Student: The target is Cerebellin-1-like from Biomphalaria, possibly one domain of it: MWTVGLFCLLFCSLSATTAQEECVDESAVISSVGITNIRVVQQGQILKYQKINANLGNGYDSNTGIFTAPRAGVYTVYLNGRSQKDKELYMALYLNNNKQRIMTIFTSVNNKHGRTNNSATLKLNKGDRLYVKAERDSYLWAEEDNTFNSMTIQRVAFS

The starting design is a 65-residue minibinder: DEYVEKQAEMAVDLLSEVWKASGNPKILMLNYQSVMKAVLGALEKEEREEFMKLFEKMMEEAMKQ

Folding the sequences together gives this model.
């Protein structure tokens, strides 16, 4: 009941008086980006998500594929991947020059398009860089009405 | 469907973490919009109803804690 009421407030805030001002909150940091074409990302290449659904705080640069944290805080990163039929997709999230991968998404299936997702929560300082690299040649699938290959970065706590 | 269930579980986990960390309905709203856009973009259109049912049920359980 009250959880439904919370979601109703969220939907109402999207449609009316308070939603218009709150939807353009300058303190918010949200980068919602996607890849909308069929492509192969070669091993070692940084994925450049070209479709910008949201880039509040201007942290994501689609020309480099690098998210630079515009504010310190706790962030979530949510990755979705869809592979070409019979092909693999293997990508990892990196922070700065660290050699350790934060998380990976991987799929290698036969006779269908593979689907994979993962998420991570991490504390970032202003100026920290996040990016996704192909750990092996990754064969991305796309369809006109879907954004199967996406990355969503959100600041969820202020520190 | 196992993939749809995993998407719902992950969405609930992300949004529950936002709520626990911020306690702010405005921040929850912004994050909810982005999470839902990402999930719906990753799902087939036929899978949306199943996802929403699972998400609502799982979110109710998470918010009781």
């Amino acid at each position: 009941m009250w959880t439904v009421g919370l979601f109703c407030l969220l939907f109402c805030s999207l449609s009316a008086t308070t939603a218009q001002e709150e939807c353009v909150d300058e303190s918010a940091v949200i980068s919602s980006v996607g890849i909308t074409n069929i492509r192969v990302v070669q091993q070692g290449q940084i994925l450049k998500y070209q479709k910008i659904n949201a880039n509040l705080g201007n942290g994501y640069d689609s020309n480099t594929g690098i998210f630079t944290a515009p504010r310190a805080g706790v962030y979530t990163v949510y990755l979705n991947g869809r592979s070409q039929k019979d092909k693999e997709l293997y990508m990892a999230l990196y922070l700065n020059n660290n050699k350790q991968r934060i998380m990976t998404i991987f799929t290698s299936v036969n006779n269908k398009h593979g689907r994979t997702n993962n998420s991570a929560t991490l504390k970032l300082n202003k100026g920290d860089r996040l990016y996704v690299k192909a750990e092996r040649d990754s064969y991305l699938w796309a369809e006109e009405d879907n954004t199967f290959n996406s990355m969503t970065i959100q600041r969820v706590a202020f520190s | 469907d196992e993939y749809v269930e995993k998407q719902a579980e992950m969405a609930v986990d992300l949004l529950s973490e936002v709520w626990k960390a911020s306690g702010n309905p405005k921040i929850l709203m912004l994050n909810y919009q982005s999470v839902m856009k990402a999930v719906l973009g990753a799902l087939e259109k036929e899978e949306r109803e199943e996802f929403m049912k699972l998400f609502e049920k799982m979110m109710e359980e998470a918010m009781k804690q």

Where does it sit?

Tutor: Mainly across target strands carrying Thr76, Tyr78, Asn80, Asn117 and Gln154, with the target's Arg82 and Arg115 offering salt bridges. All structures and binding effects here are computed, not measured, and may be mistaken. Each variant is built on, and compared with, the best design so far.

Student: Take the binder edits Asp1→Thr, Tyr3→Met and Ala38→Val. Asp1 pairs with the target's Arg115, Tyr3 rests against that arginine, and Ala38 in helix 2 meets the target's Tyr78.

Tutor: The predicted effect is strongly negative, and no reliable placement emerges. Losing the salt bridge or crowding Tyr78 might be responsible, but the edits cannot be separated.

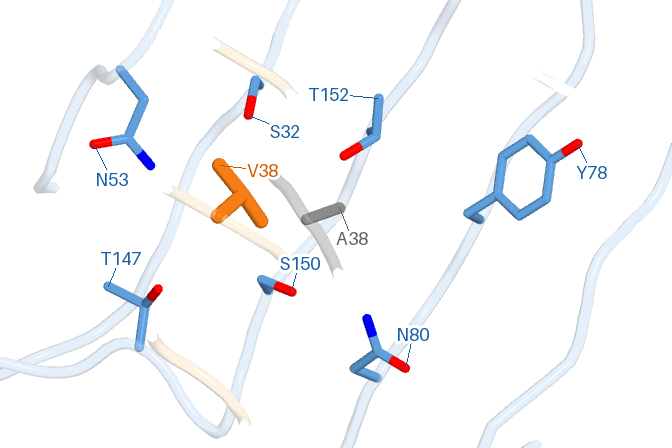
Ala38→Val near Tyr78 and Asn80, with the old side chain gray, the new one orange and target residues blue. Only one of the repeated predictions is pictured each time, with dashes for its possible hydrogen bonds; a bond that most other predictions lack is treated as absent in the text.

Student: What about Gln7→Asn? This helix 1 glutamine hydrogen-bonds to the target's Tyr78, Asn80 and Asn117.

Tutor: It ranks lower. Asn7 keeps the bonds to Tyr78 and Asn117, while the binder's Tyr3 takes over Asn80. The shorter amide probably fits this polar cluster less well.

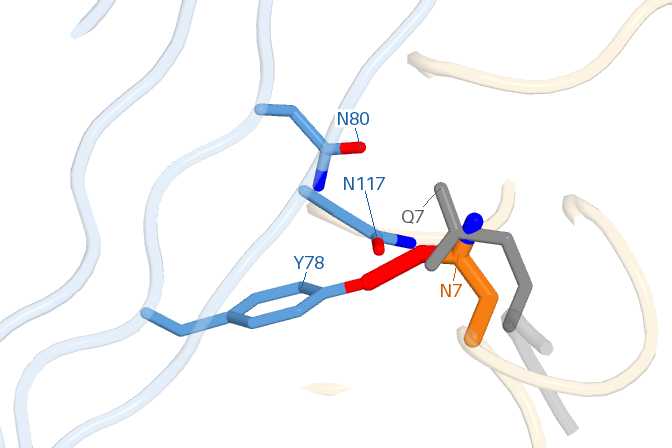
Gln7→Asn beside the target's Tyr78, Asn80 and Asn117.

Student: And Ile27→Tyr, where helix 2 leans on the target's Phe158?

Tutor: The ranking is about unchanged. Tyr27 reaches the target's Val24, Ala28 and Arg155, hydrogen-bonding to the arginine's backbone, but this may merely replace the Phe158 contact. Ile27 stays.

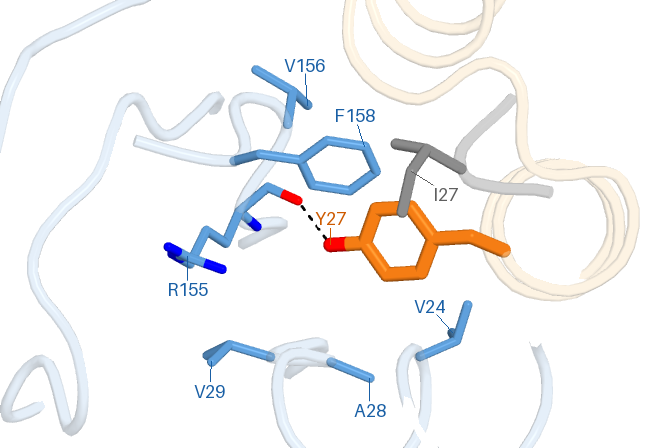
Ile27→Tyr among the target's Val24, Ala28, Arg155 and Phe158.

Student: Now Ala21→Leu, Ser22→Thr and Val39→Ala. In helix 1, Ala21 grazes the target's Val156 and Ala157, and Ser22 grazes Val156. Val39 in helix 2 lies against Tyr78.

Tutor: The modelled interface improves greatly, and all three carry forward. Thr22 packs against Ala157, Leu21 only brushes the target's Val74, Val156 and Ala157, and Ala39 still meets Tyr78. Better coverage of a hydrophobic patch or more room for Tyr78 could explain it, though no edit is isolated.

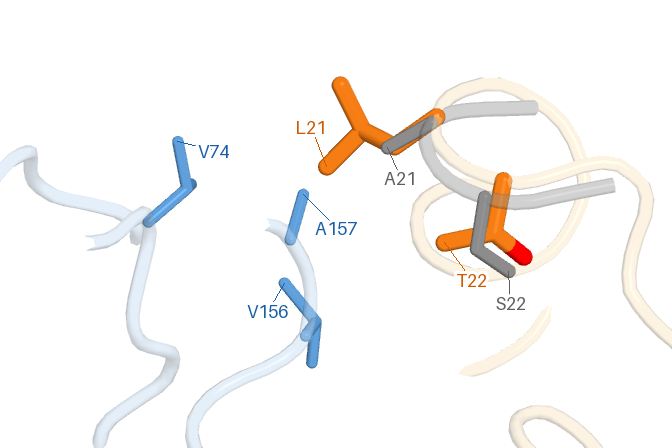
Ala21→Leu and Ser22→Thr near the target's Val74, Val156 and Ala157.

Student: Suppose Ile27→Tyr comes with Leu30→Gln. These helix 2 residues now lightly touch the target's Val156 and Gln154, respectively.

Tutor: That variant is inferior by the score. Tyr27 meets Phe158 and Gln30 makes a backbone hydrogen bond with Gln154, but the binder's Ala39 loses its packing against Tyr78. As Tyr27 was neutral earlier, the polar Gln30 is the likelier cause.

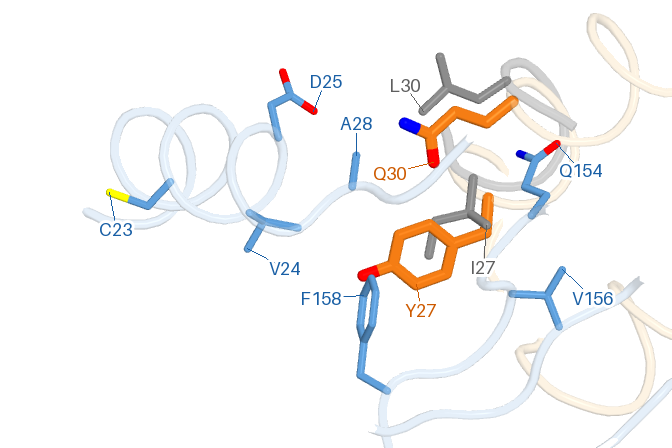
Leu30→Gln and Ile27→Tyr near the target's Gln154, Val156 and Phe158.

Student: What of Met59→Leu and Lys64→Leu in helix 3? Neither position has a lasting contact with the target.

Tutor: The pair comes out behind in the prediction. The leucines make no lasting contact either, yet the binder's Ala39 slips from Tyr78 and its Met29 from the target's Phe7. Any effect is presumably indirect, through the binder's own packing.

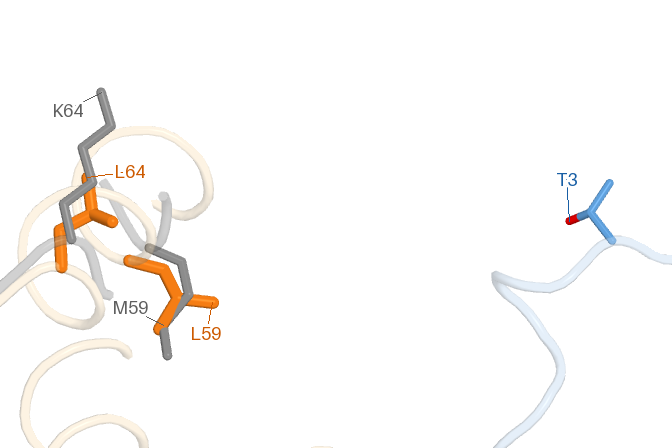
Met59→Leu and Lys64→Leu, with the target's Thr3.

Student: Consider Gln7→Asn with Ser34→Ile. Gln7 holds its polar cluster, and Ser34 in helix 2 hydrogen-bonds to the target's Gln154.

Tutor: The modelled interface deteriorates. Asn7 again misses Asn80, and Ile34 trades its hydrogen bond for packing against the target's Ile30 and Ala54. The binder shifts, pulling Ala38 and Ala39 off Tyr78. Asn7 was already unfavorable alone, so Ile34's share is uncertain.

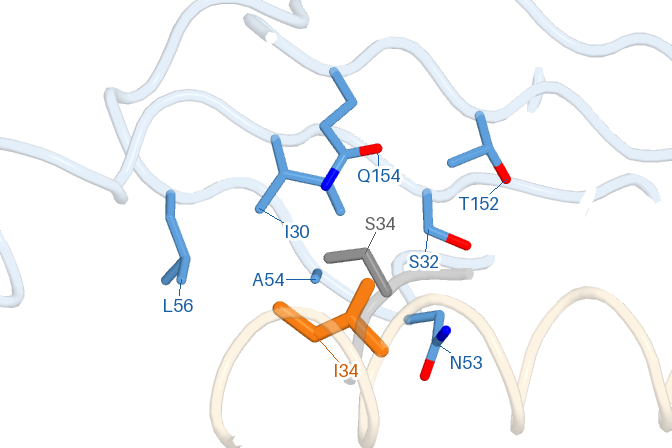
Ser34→Ile near the target's Ile30, Ala54 and Gln154.

Student: How about Met10→Ile and Leu14→Ile in helix 1? Met10 covers the target's Tyr78, Asn117, Asn118 and Ser119, while Leu14 covers Thr76, Tyr78 and Ser119.

Tutor: This variant ranks higher, and both edits are kept. The isoleucines retain those contacts except Ser119, and the binder's Leu21 settles against Ala157. Compact, less flexible side chains may sit better on these strands, though either edit could be responsible.

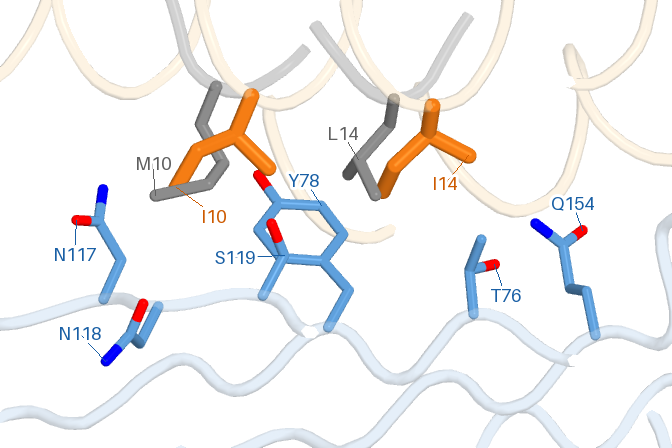
Met10→Ile and Leu14→Ile over the target's Thr76, Tyr78, Asn117 and Ser119.

Student: Then Gln7→Gly, Ile10→Met and Met59→Pro? Gln7 bonds to its polar cluster, Ile10 covers Tyr78, Asn117 and Asn118, and Met59 has no steady target partner.

Tutor: It falls far behind in the prediction. Met10 regains Ser119, but Gly7 offers only a backbone bond to Tyr78. The binder moves, losing the hydrogen bond from its Lys6 side chain to Asn117 and from its Ala42 to Arg82. Glycine and proline may also destabilize their helices.

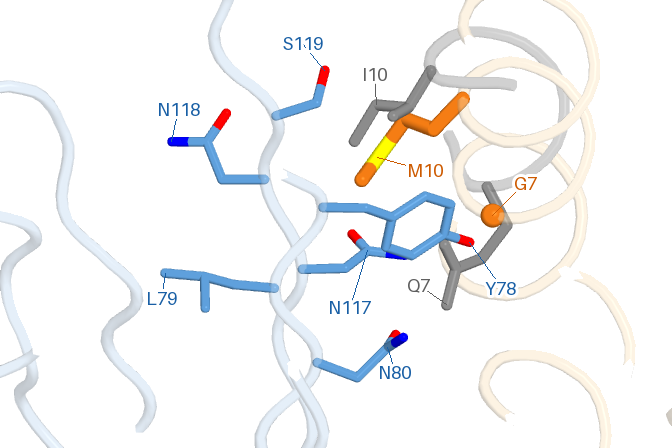
Ile10→Met and Gln7→Gly near the target's Tyr78, Asn80 and Asn117.

Student: What if Ile10→Met comes with Leu21→Val and Asn31→Phe? Ile10 sits as before, Leu21 rests on Ala157, and Asn31 in helix 2 hydrogen-bonds to Gln154.

Tutor: The result is markedly inferior by the score. Met10 again reaches Ser119, Val21 only skims Val156 and Ala157, and Phe31 lies against the target's Gln154, Arg155 and Val156 without the hydrogen bond. The added packing apparently fails to offset the losses.

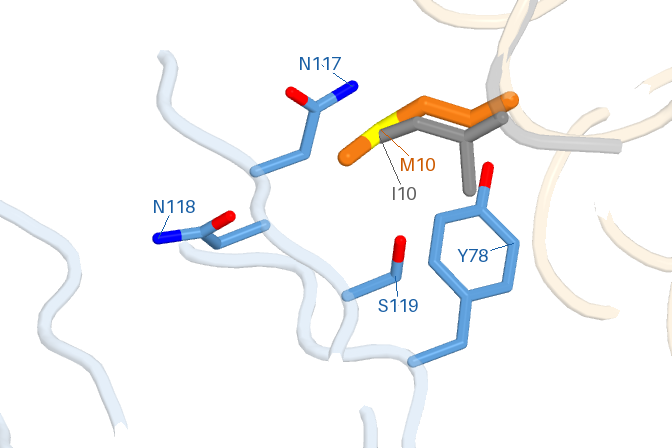
Ile10→Met beside the target's Tyr78, Asn117, Asn118 and Ser119.

Student: And Ala39→Arg with Glu47→Asp? Ala39 now just grazes Tyr78, and Glu47 in helix 3 forms a salt bridge with Arg115.

Tutor: It ranks much lower, with no dependable model of the complex. Arginine may be too bulky beside Tyr78, and aspartate may be too short to reach Arg115.

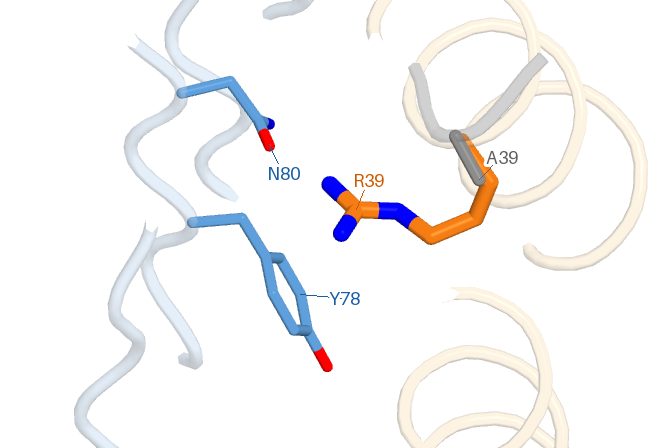
Ala39→Arg near the target's Tyr78 and Asn80.

Student: What does Glu17→Gln do? That helix 1 glutamate hydrogen-bonds to the target's Thr121.

Tutor: The predicted effect is positive, so Gln17 joins the best design so far. The hydrogen bond remains, so contacts alone don't explain the gain. A neutral amide may cost less to bury beside threonine than a charged group.

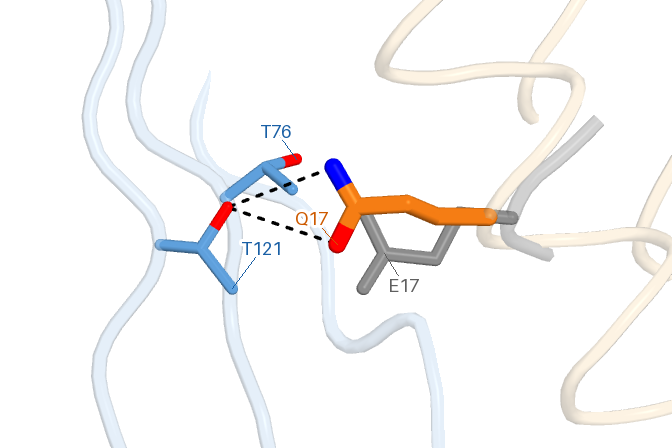
Glu17→Gln beside the target's Thr76 and Thr121.

Student: Take Gln7→Ile with Pro25→Arg. Gln7 still bonds to Tyr78, Asn80 and Asn117, and Pro25 in helix 2 has no steady target partner.

Tutor: The modelled interface deteriorates sharply. Ile7 merely brushes those residues, and Arg25 grazes the target's Leu10. A side chain unable to hydrogen-bond probably suits the cluster poorly, although Arg25 may contribute.

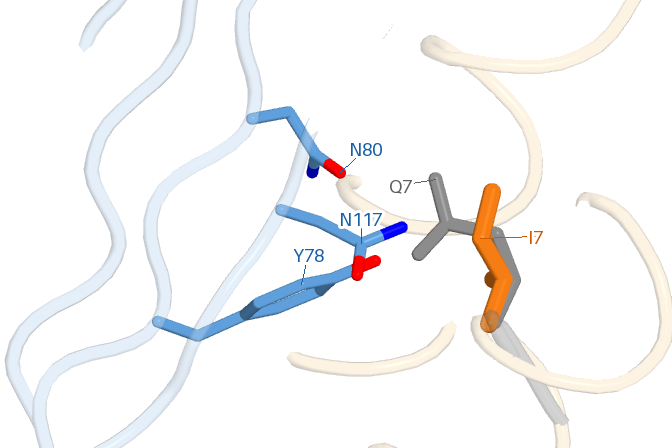
Gln7→Ile near the target's Tyr78, Asn80 and Asn117, with the old binder laid onto the new pose.

Student: And Asp1→Tyr with Gln7→Ser, changing both the Arg115 salt bridge at the binder's tip and that same cluster?

Tutor: The prediction is roughly level, and neither is kept. Tyr1 finds no stable partner, Ser7 bonds only to Asn117, and the binder's Tyr3 picks up Asn80. So Asp1 and Gln7 seem replaceable in this combination. The contacts don't explain why this fares better than Asn7.

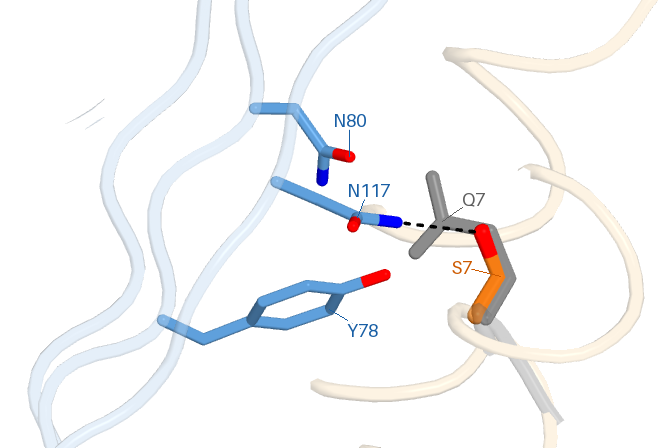
Gln7→Ser beside the target's Tyr78, Asn80 and Asn117.

Student: What about Lys6→Arg? This helix 1 lysine lies along the target's Asn117, bonding to its side chain and backbone.

Tutor: It ranks about the same, and Lys6 stays. Arg6 loses the backbone bond but keeps the side-chain bond and packing, so either long hydrogen-bond donor seems to serve.

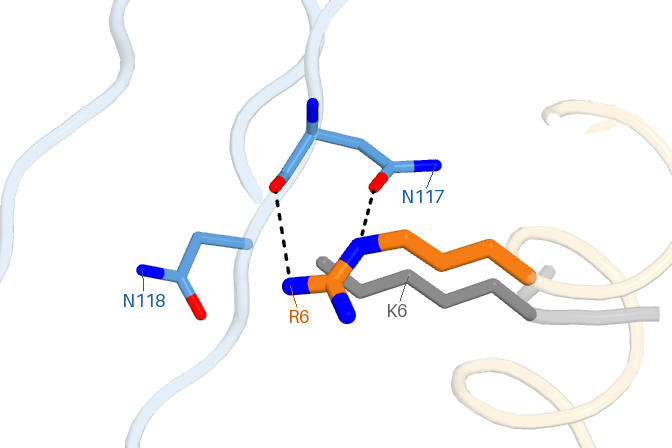
Lys6→Arg beside the target's Asn117 and Asn118.

Student: And Tyr32→Phe, Ala42→Arg and Phe55→Ala? Ala42 in helix 2 nestles against Asn80, its backbone bonding to Arg82. The two aromatics have no steady target contact.

Tutor: The predicted effect is heavily negative, leaving the binder without a trustworthy position. Arg42 may crowd Asn80, and removing Phe55 may loosen the binder's core.

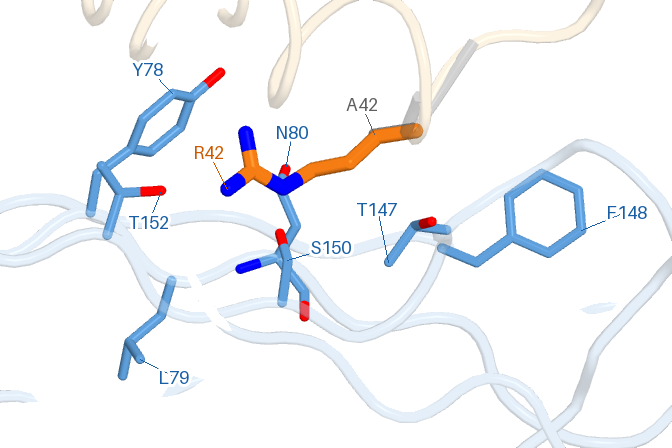
Ala42→Arg near the target's Tyr78, Asn80 and Thr147, with the variant laid onto the earlier design's pose.

Student: Which design is best overall?

Tutor: The one carrying Ile10, Ile14, Gln17, Leu21, Thr22 and Ala39, which ranks far above the start and has a confidently predicted interface: DEYVEKQAEIAVDILSQVWKLTGNPKILMLNYQSVMKAALGALEKEEREEFMKLFEKMMEEAMKQ

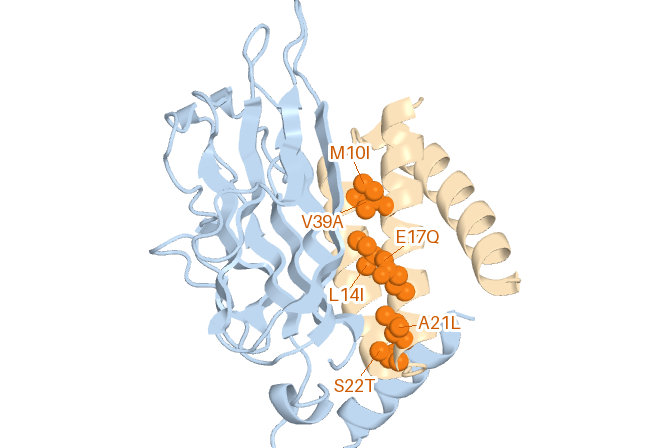
The whole final complex, with the target pale blue, the binder pale orange and side chains differing from the start as orange spheres.

Student: So what does this target want from a binder?

Tutor: The predictions favor compact hydrophobic side chains at binder positions 10 and 14, over the target's Tyr78, and a neutral amide at 17, facing Thr121. Leu21 and Thr22 near the target's Ala157 are favored together with Ala39. Around them, the best design keeps hydrogen bonds from Gln7 to the target's Tyr78, Asn80 and Asn117, from Lys6 to Asn117, and from Asn31 to Gln154. Its Glu44 and Glu47 pair with the target's Arg82 and Arg115.

The predictions suggest avoiding asparagine at binder position 7. More tentatively, since these edits came in groups, they argue against glycine or isoleucine there, and against bulk at 38, 39 and 42, where small alanines let helix 2 lie close to the target's Tyr78 and Asn80.